Tuning a minibinder against a Pedobacter recombinase

The starting design was a 67-residue minibinder modelled against a Pedobacter protein containing a resolvase/invertase-type recombinase catalytic domain. All structures and effects described here were computed from predictions of the binding interface, not measured.

Target: MKEEGKGLLAVGYARIGRSGDMRDLDRQAEQIYNFCQKHGIKLNLVLSEQGERGMSWKILEDILKESNRRLDMVVVAEMGNLSRDVGWLLLKQAEFESRYGVELISVRGSQLSVDKNGEMRMG

Starting design: MKKRIYVYFFIGGRMYSLEIESPDISDFAYELFDLLLDSDDDEEDDEEIIAKLKELADKYAIKFKER

The binder's first strand paired with a target strand, with backbone hydrogen bonds from Y6 and Y8 to target S48 and V46. Binder Y8, F10 and M15 rested against the target helix bearing D26, A29, E30 and Y33. The binder's first helix covered a neighbouring, largely hydrophobic surface: I25 met target M55 and I59, while F33 sat among target V11, N44, I63, S67 and L71. Salt bridges joined binder D40 to target K42 and binder R67 to target D26.

Each design below altered the binder of the parent, meaning the best design up to that point.

1. F10Q/S26A was predicted to leave binding about the same, and the parent was kept. On the first strand, Q10 retained contact with target Y33 and gained a backbone hydrogen bond to it, but gave up the phenylalanine's packing on target A29 and L43. In the first helix, binder A26 settled against target I59, which serine had only grazed. Small gains and losses may have cancelled.

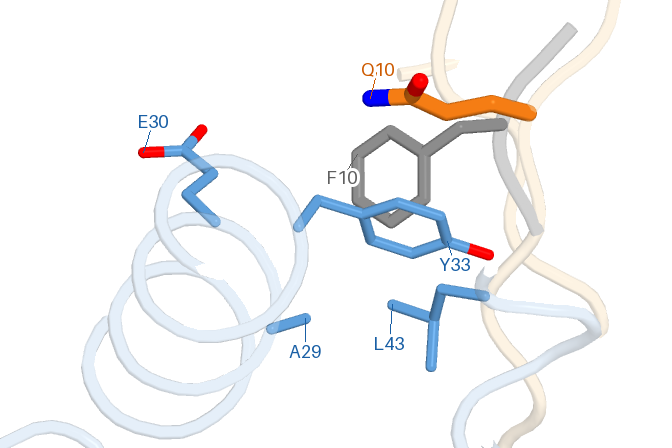
F10Q near target A29, E30, Y33 and L43, with the old side chain in gray, the new one in orange and target residues in blue. These views use one predicted model apiece and draw its polar contacts as dashes; a bond that most other predictions lack is treated as absent in the text.

2. K3R/F9M was not expected to shift affinity much, so neither change was retained. Loop residue K3 had no lasting contact, and arginine there brought a positive charge close to target R18. Strand position 9 only brushed target N44, whether it held phenylalanine or methionine.

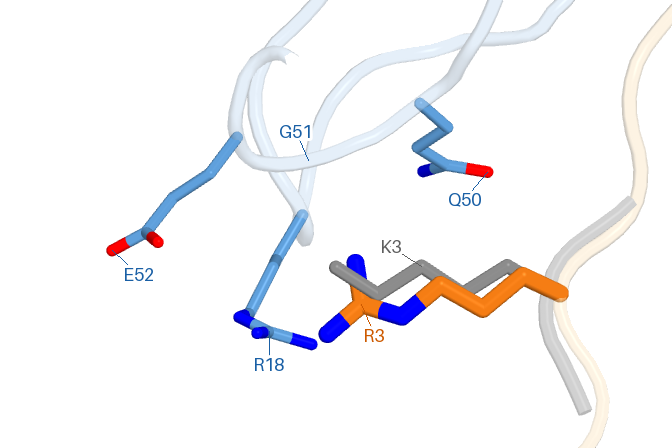
K3R with target R18, Q50, G51 and E52.

3. Y30L/D40Y was expected to enhance affinity and became the parent. Both changes lay in the first helix. Y30 had leaned on target E66 and hydrogen-bonded to its backbone, whereas leucine packed across target D62, I63 and E66. Y40 gave up the salt bridge to target K42 but lay against that lysine and target L9, which binder L37 stopped touching. Broader nonpolar packing probably outweighed the two lost polar bonds, though either change could have been responsible.

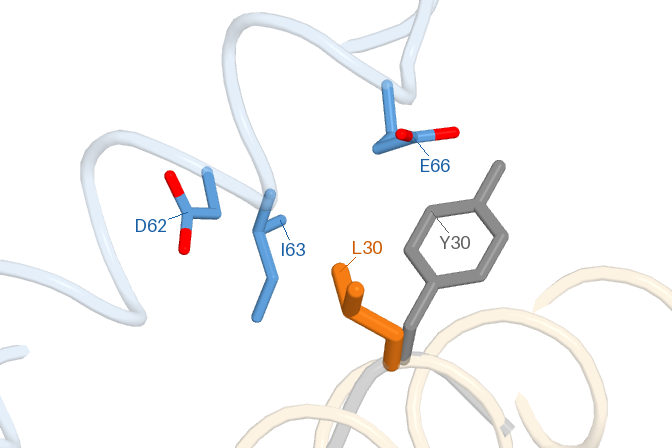
Y30L beside target D62, I63 and E66.

4. Y8H/F10L was predicted to diminish binding and was dropped. H8 preserved the strand pairing with target V46 and hydrogen-bonded to target S48, but lost the tyrosine's packing on target L25 and D26 and both hydrogen bonds to D26. Binder L10 touched target Y33 but no longer A29 or L43. New backbone hydrogen bonds to Y33 apparently could not make up for shrinking two neighbouring side chains.

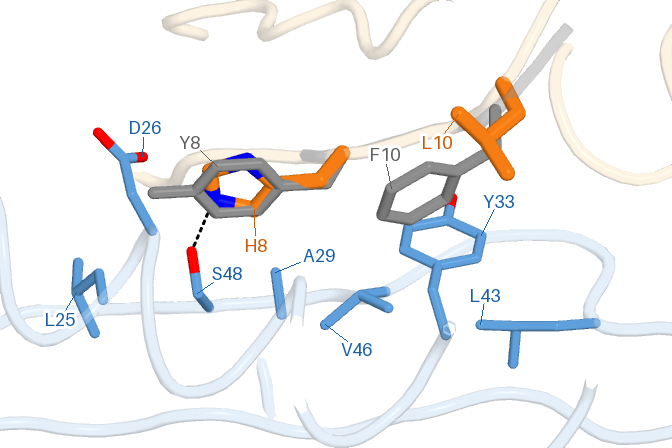
Y8H/F10L among target L25, D26, A29, Y33, L43, V46 and S48.

5. With F33M/Y40R, the design was expected to be a weaker binder, and the parent stood. Of the five target residues around the F33 ring, methionine held on to only I63, and the backbone hydrogen bond to target N44 disappeared. R40 lost the packing on target L9 and K42, perhaps because a positive charge is a poor neighbour for lysine. Both helix positions shed contacts, so the cost could not be assigned to one.

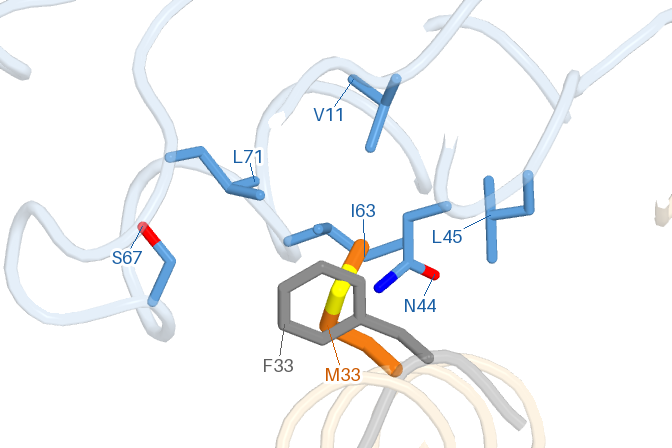
F33M amid target V11, N44, L45, I63, S67 and L71.

6. Y6W/Y8R left predicted binding essentially unchanged and was not adopted. The larger W6 ring added target L25, S48 and E49 to its packing on M22. R8 formed a salt bridge with target D26 but covered less surface than tyrosine. Both residues kept their backbone pairing, and the tryptophan may have made up for the packing that arginine surrendered.

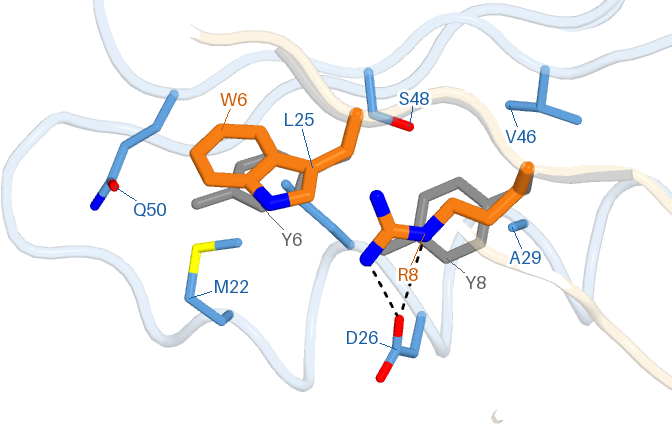
Y6W/Y8R with target M22, L25, D26, A29, V46, S48 and Q50.

7. L30V/L36A was expected to reduce affinity and was set aside. V30 fell short of target D62, I63 and E66, and A36 only skimmed target L45, where leucine had packed on both N44 and L45. Binder F33, between them on the helix, also lost target V11 and N44. This face of the helix seemed to need longer side chains to reach the target.

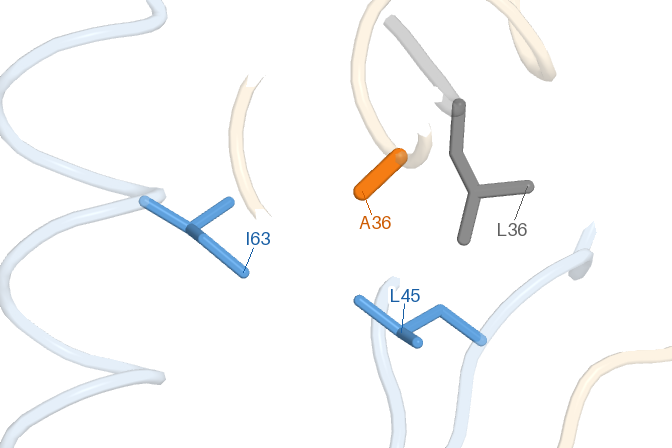
L36A near target L45 and I63, with the old binder laid onto the new pose.

8. D34R/A51R was predicted to boost binding and was carried forward. In the first helix, D34 had made no stable contact, while arginine reached target E66 and formed a salt bridge. Position 51, in the second helix, stayed clear of the target before and after. Replacing a negative charge with a positive one near a glutamate was the likelier explanation, although the two changes were not tested apart.

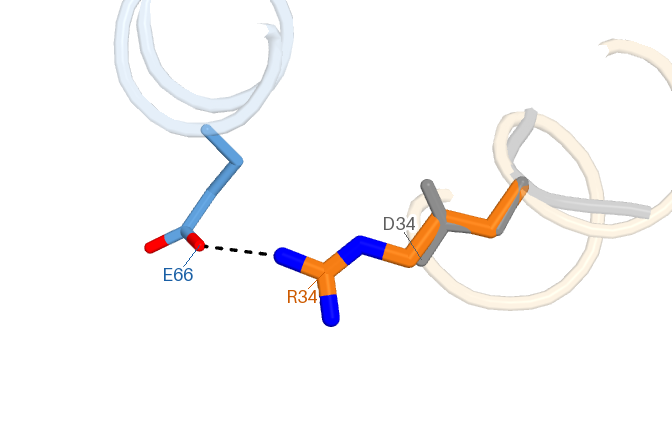
D34R and target E66.

9. F10W/F33L gave a design expected to be a weaker binder, so the parent remained. W10 kept the phenylalanine's three packing partners and added target V46. L33, however, touched only target N44 and L45, leaving V11, I63, S67 and L71 behind. As with methionine earlier, the contacts suggested that a nonaromatic side chain filled this pocket poorly, though a cost from W10 could not be excluded.

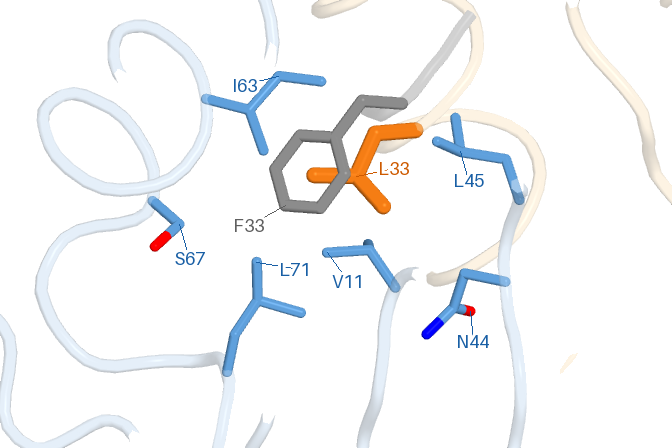
F33L among target V11, N44, L45, I63, S67 and L71.

10. Y6N/V7Q was predicted to diminish binding and went no further. N6 maintained the backbone hydrogen bonds to target S48 but lost the ring's packing on target M22. Q7 touched target L47 in place of valine's partner, L45. Strand pairing alone was apparently not enough, and polar amides probably suited these greasy neighbours less well.

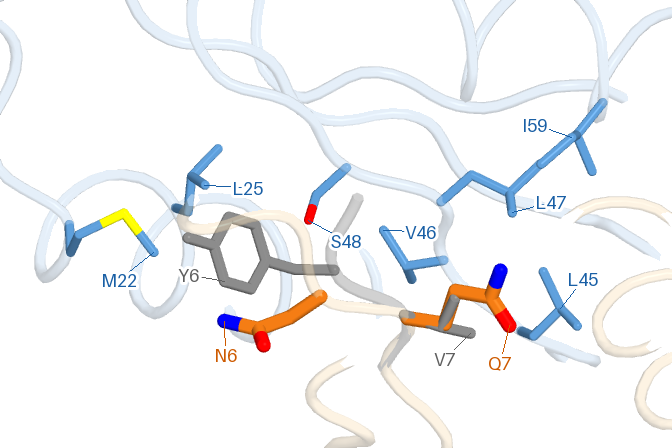
Y6N/V7Q with target M22, L25, L45, V46, L47, S48 and I59.

11. G13S/S26D made little difference to expected affinity, and the parent was retained. In the loop after the first strand, S13 hydrogen-bonded to target Y33, which glycine had scarcely reached. The new aspartate at binder position 26 sat near the like-charged target D62. Mild repulsion may have offset the bond, or both may have mattered little.

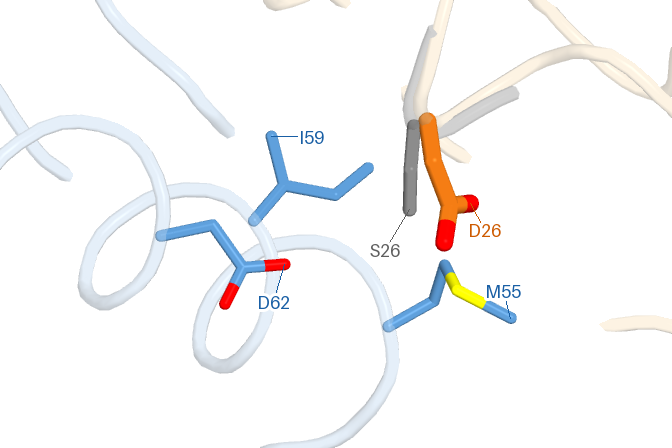
S26D near target M55, I59 and D62.

12. M1S/F9L was expected to enhance affinity and took over as the parent. The binder's first residue had no persistent target contact in either form, and its new L9 grazed target N44 just as phenylalanine had. The contacts did not explain the gain.

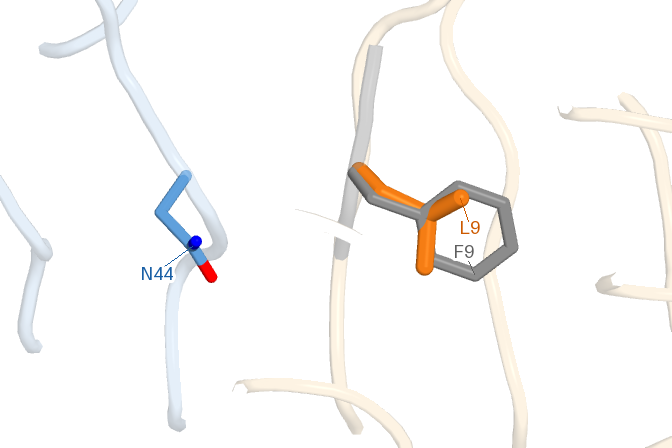
F9L next to target N44.

13. For I5V/L32A, the prediction was reduced affinity, and the design was discarded. On the strand, V5 kept target M55 but lost S56. On the helix, A32 no longer reached target L45, and binder V7 lost that partner too. Binder F10 gained backbone hydrogen bonds to target N44, but these apparently did not compensate for the thinner hydrophobic packing.

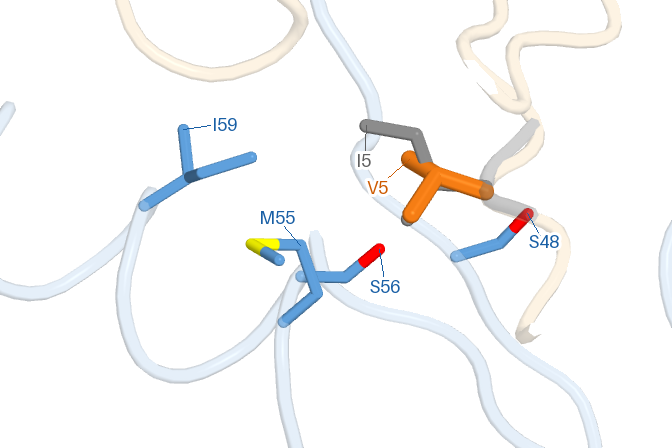
I5V with target S48, M55, S56 and I59.

14. S26E/F33W was predicted to bind about as well as the parent, which stayed in place. Binder E26 reached further than serine, packing on target M55 and forming a salt bridge with K58. W33 held target I63 and L71, added L45 and hydrogen-bonded to S67, but let go of V11 and N44. A larger ring seemed able to occupy the pocket, though binder V7 and L30 each lost a packing partner.

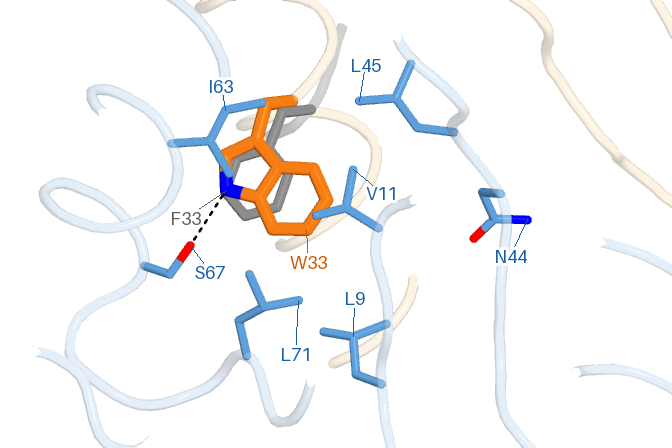
F33W amid target L9, V11, N44, L45, I63, S67 and L71.

15. S22E/S26E had no clear effect on predicted binding and was not kept. Binder E22, in a loop, came just within reach of target M55. This time binder E26 lay near the like-charged target D62 without bridging to K58, suggesting that the salt bridge was not a dependable feature.

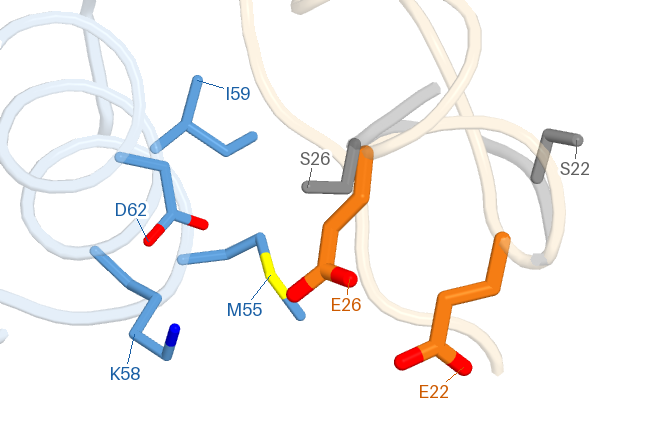
S22E/S26E near target M55, K58, I59 and D62.

16. S26E/F64V was expected to be a stronger binder and became the parent. Binder E26 bridged to target K58 and packed on I59, though it remained close to D62. Loop position 64 had no steady contact before or after. Elsewhere, binder D41 gained a salt bridge to target K6, and binder R34 replaced L30 in packing on target E66. Since S26E had brought no gain in two other pairings, F64V may have contributed indirectly.

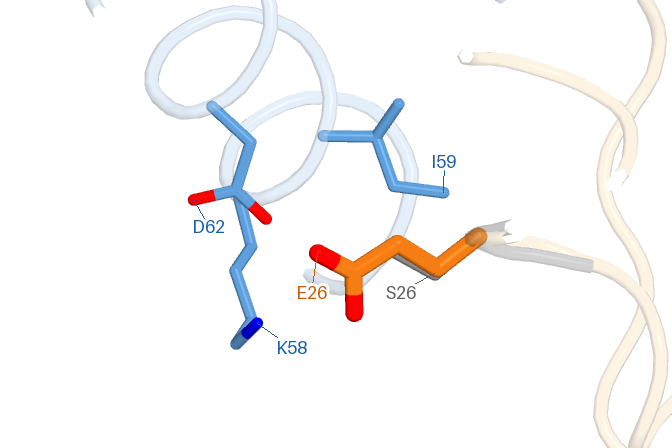
S26E beside target K58, I59 and D62.

17. With I25A/F33W, expected affinity held roughly level, and the parent was unchanged. Binder A25 withdrew from target M55 and I59. W33 packed on target L9, V11, L45, I63 and L71 and again hydrogen-bonded to S67, while binder V7 and L32 lost target L45. The broad ring may have balanced these losses, or I25 may simply have contributed little.

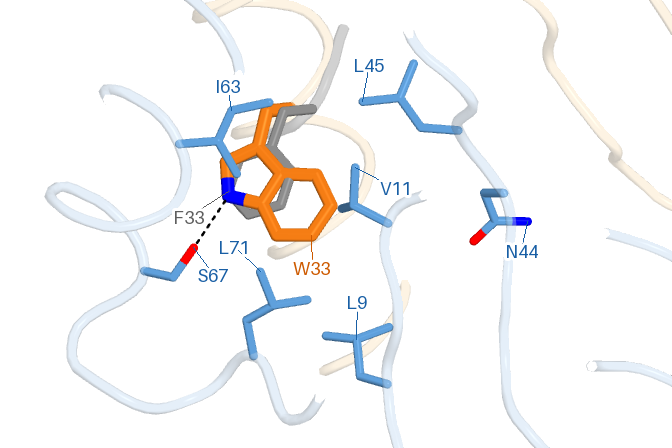
F33W with target L9, V11, N44, L45, I63, S67 and L71.

18. F28A/D41E was predicted neither to boost nor to diminish binding, and was left behind. Helix position 28 made no regular contact in either form. At binder position 41, aspartate had bridged to both target K6 and R70, whereas glutamate kept only R70. The second bridge therefore appeared dispensable.

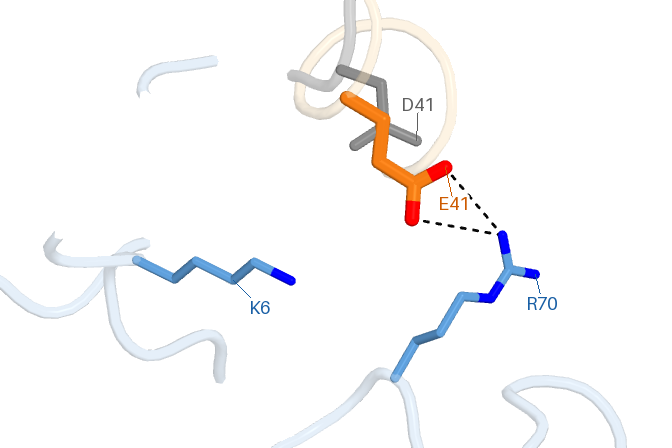
D41E with target K6 and R70.

19. S22E/R67M was expected to match the parent's affinity and was not adopted. Binder E22 again only brushed target M55. At the binder's C-terminus, methionine gave up the arginine's salt bridge to target D26. A bridge from a chain end, likely mobile and exposed to water, may have been worth little.

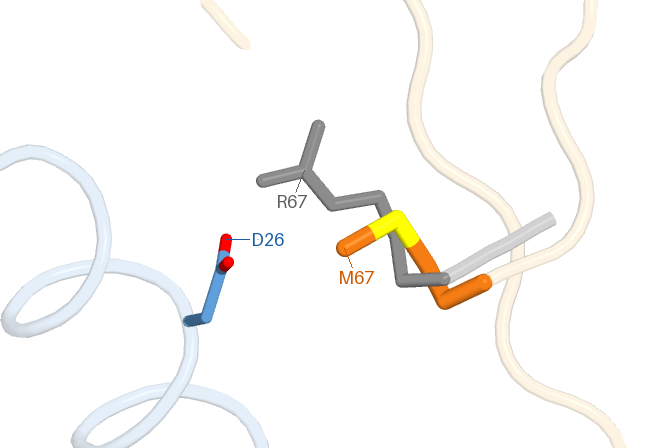
R67M near target D26.

The best design overall was design 16, which carried M1S/F9L/S26E/Y30L/D34R/D40Y/A51R/F64V. It was predicted to be a far stronger binder than the starting design, with a confidently modelled interface.

Final design: SKKRIYVYLFIGGRMYSLEIESPDIEDFALELFRLLLDSYDDEEDDEEIIRKLKELADKYAIKVKER

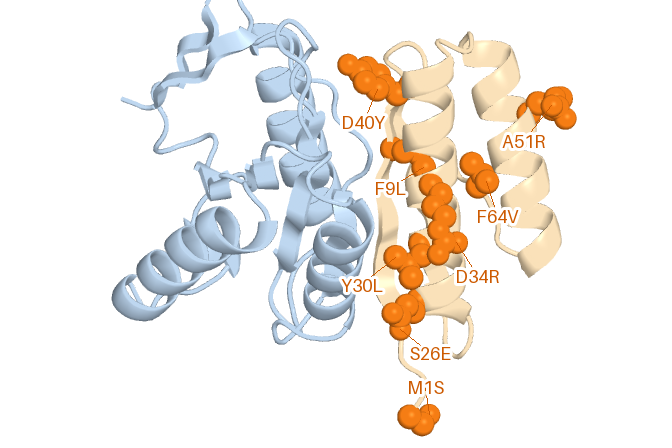
The final complex, with the target in pale blue, the binder in pale orange and side chains that differ from the start as orange spheres.

Because changes came in pairs, the lessons for single positions remained inferences. The predictions favored a binder strand paired with target V46 and S48 and furnished with large side chains: an aromatic at position 6 over target M22, tyrosine at 8 against target L25, D26 and A29, and phenylalanine at 10 beside target Y33. Hydrophobic I5 and V7 completed that face. Arginine at 8 and glutamine at 10 were tolerated in their pairings.

On the binder's helix, the predictions favored an aromatic at 33 for the pocket around target I63, S67 and L71, with tryptophan an apparent alternative to phenylalanine. They also favored leucines at 30, 32 and 36 to cover target I63 and L45, and tyrosine at 40 against target L9 and K42. Around this core, binder R34 complemented target E66, while E26 near target K58 was a less certain benefit.

The changes to avoid, by these predictions, were shortening the helix leucines, putting methionine or leucine at 33, shrinking positions 8 and 10 together, and placing polar amides at 6 and 7. Every design expected to reduce affinity had lost packing at the core, whereas some peripheral salt bridges were given up at little predicted cost.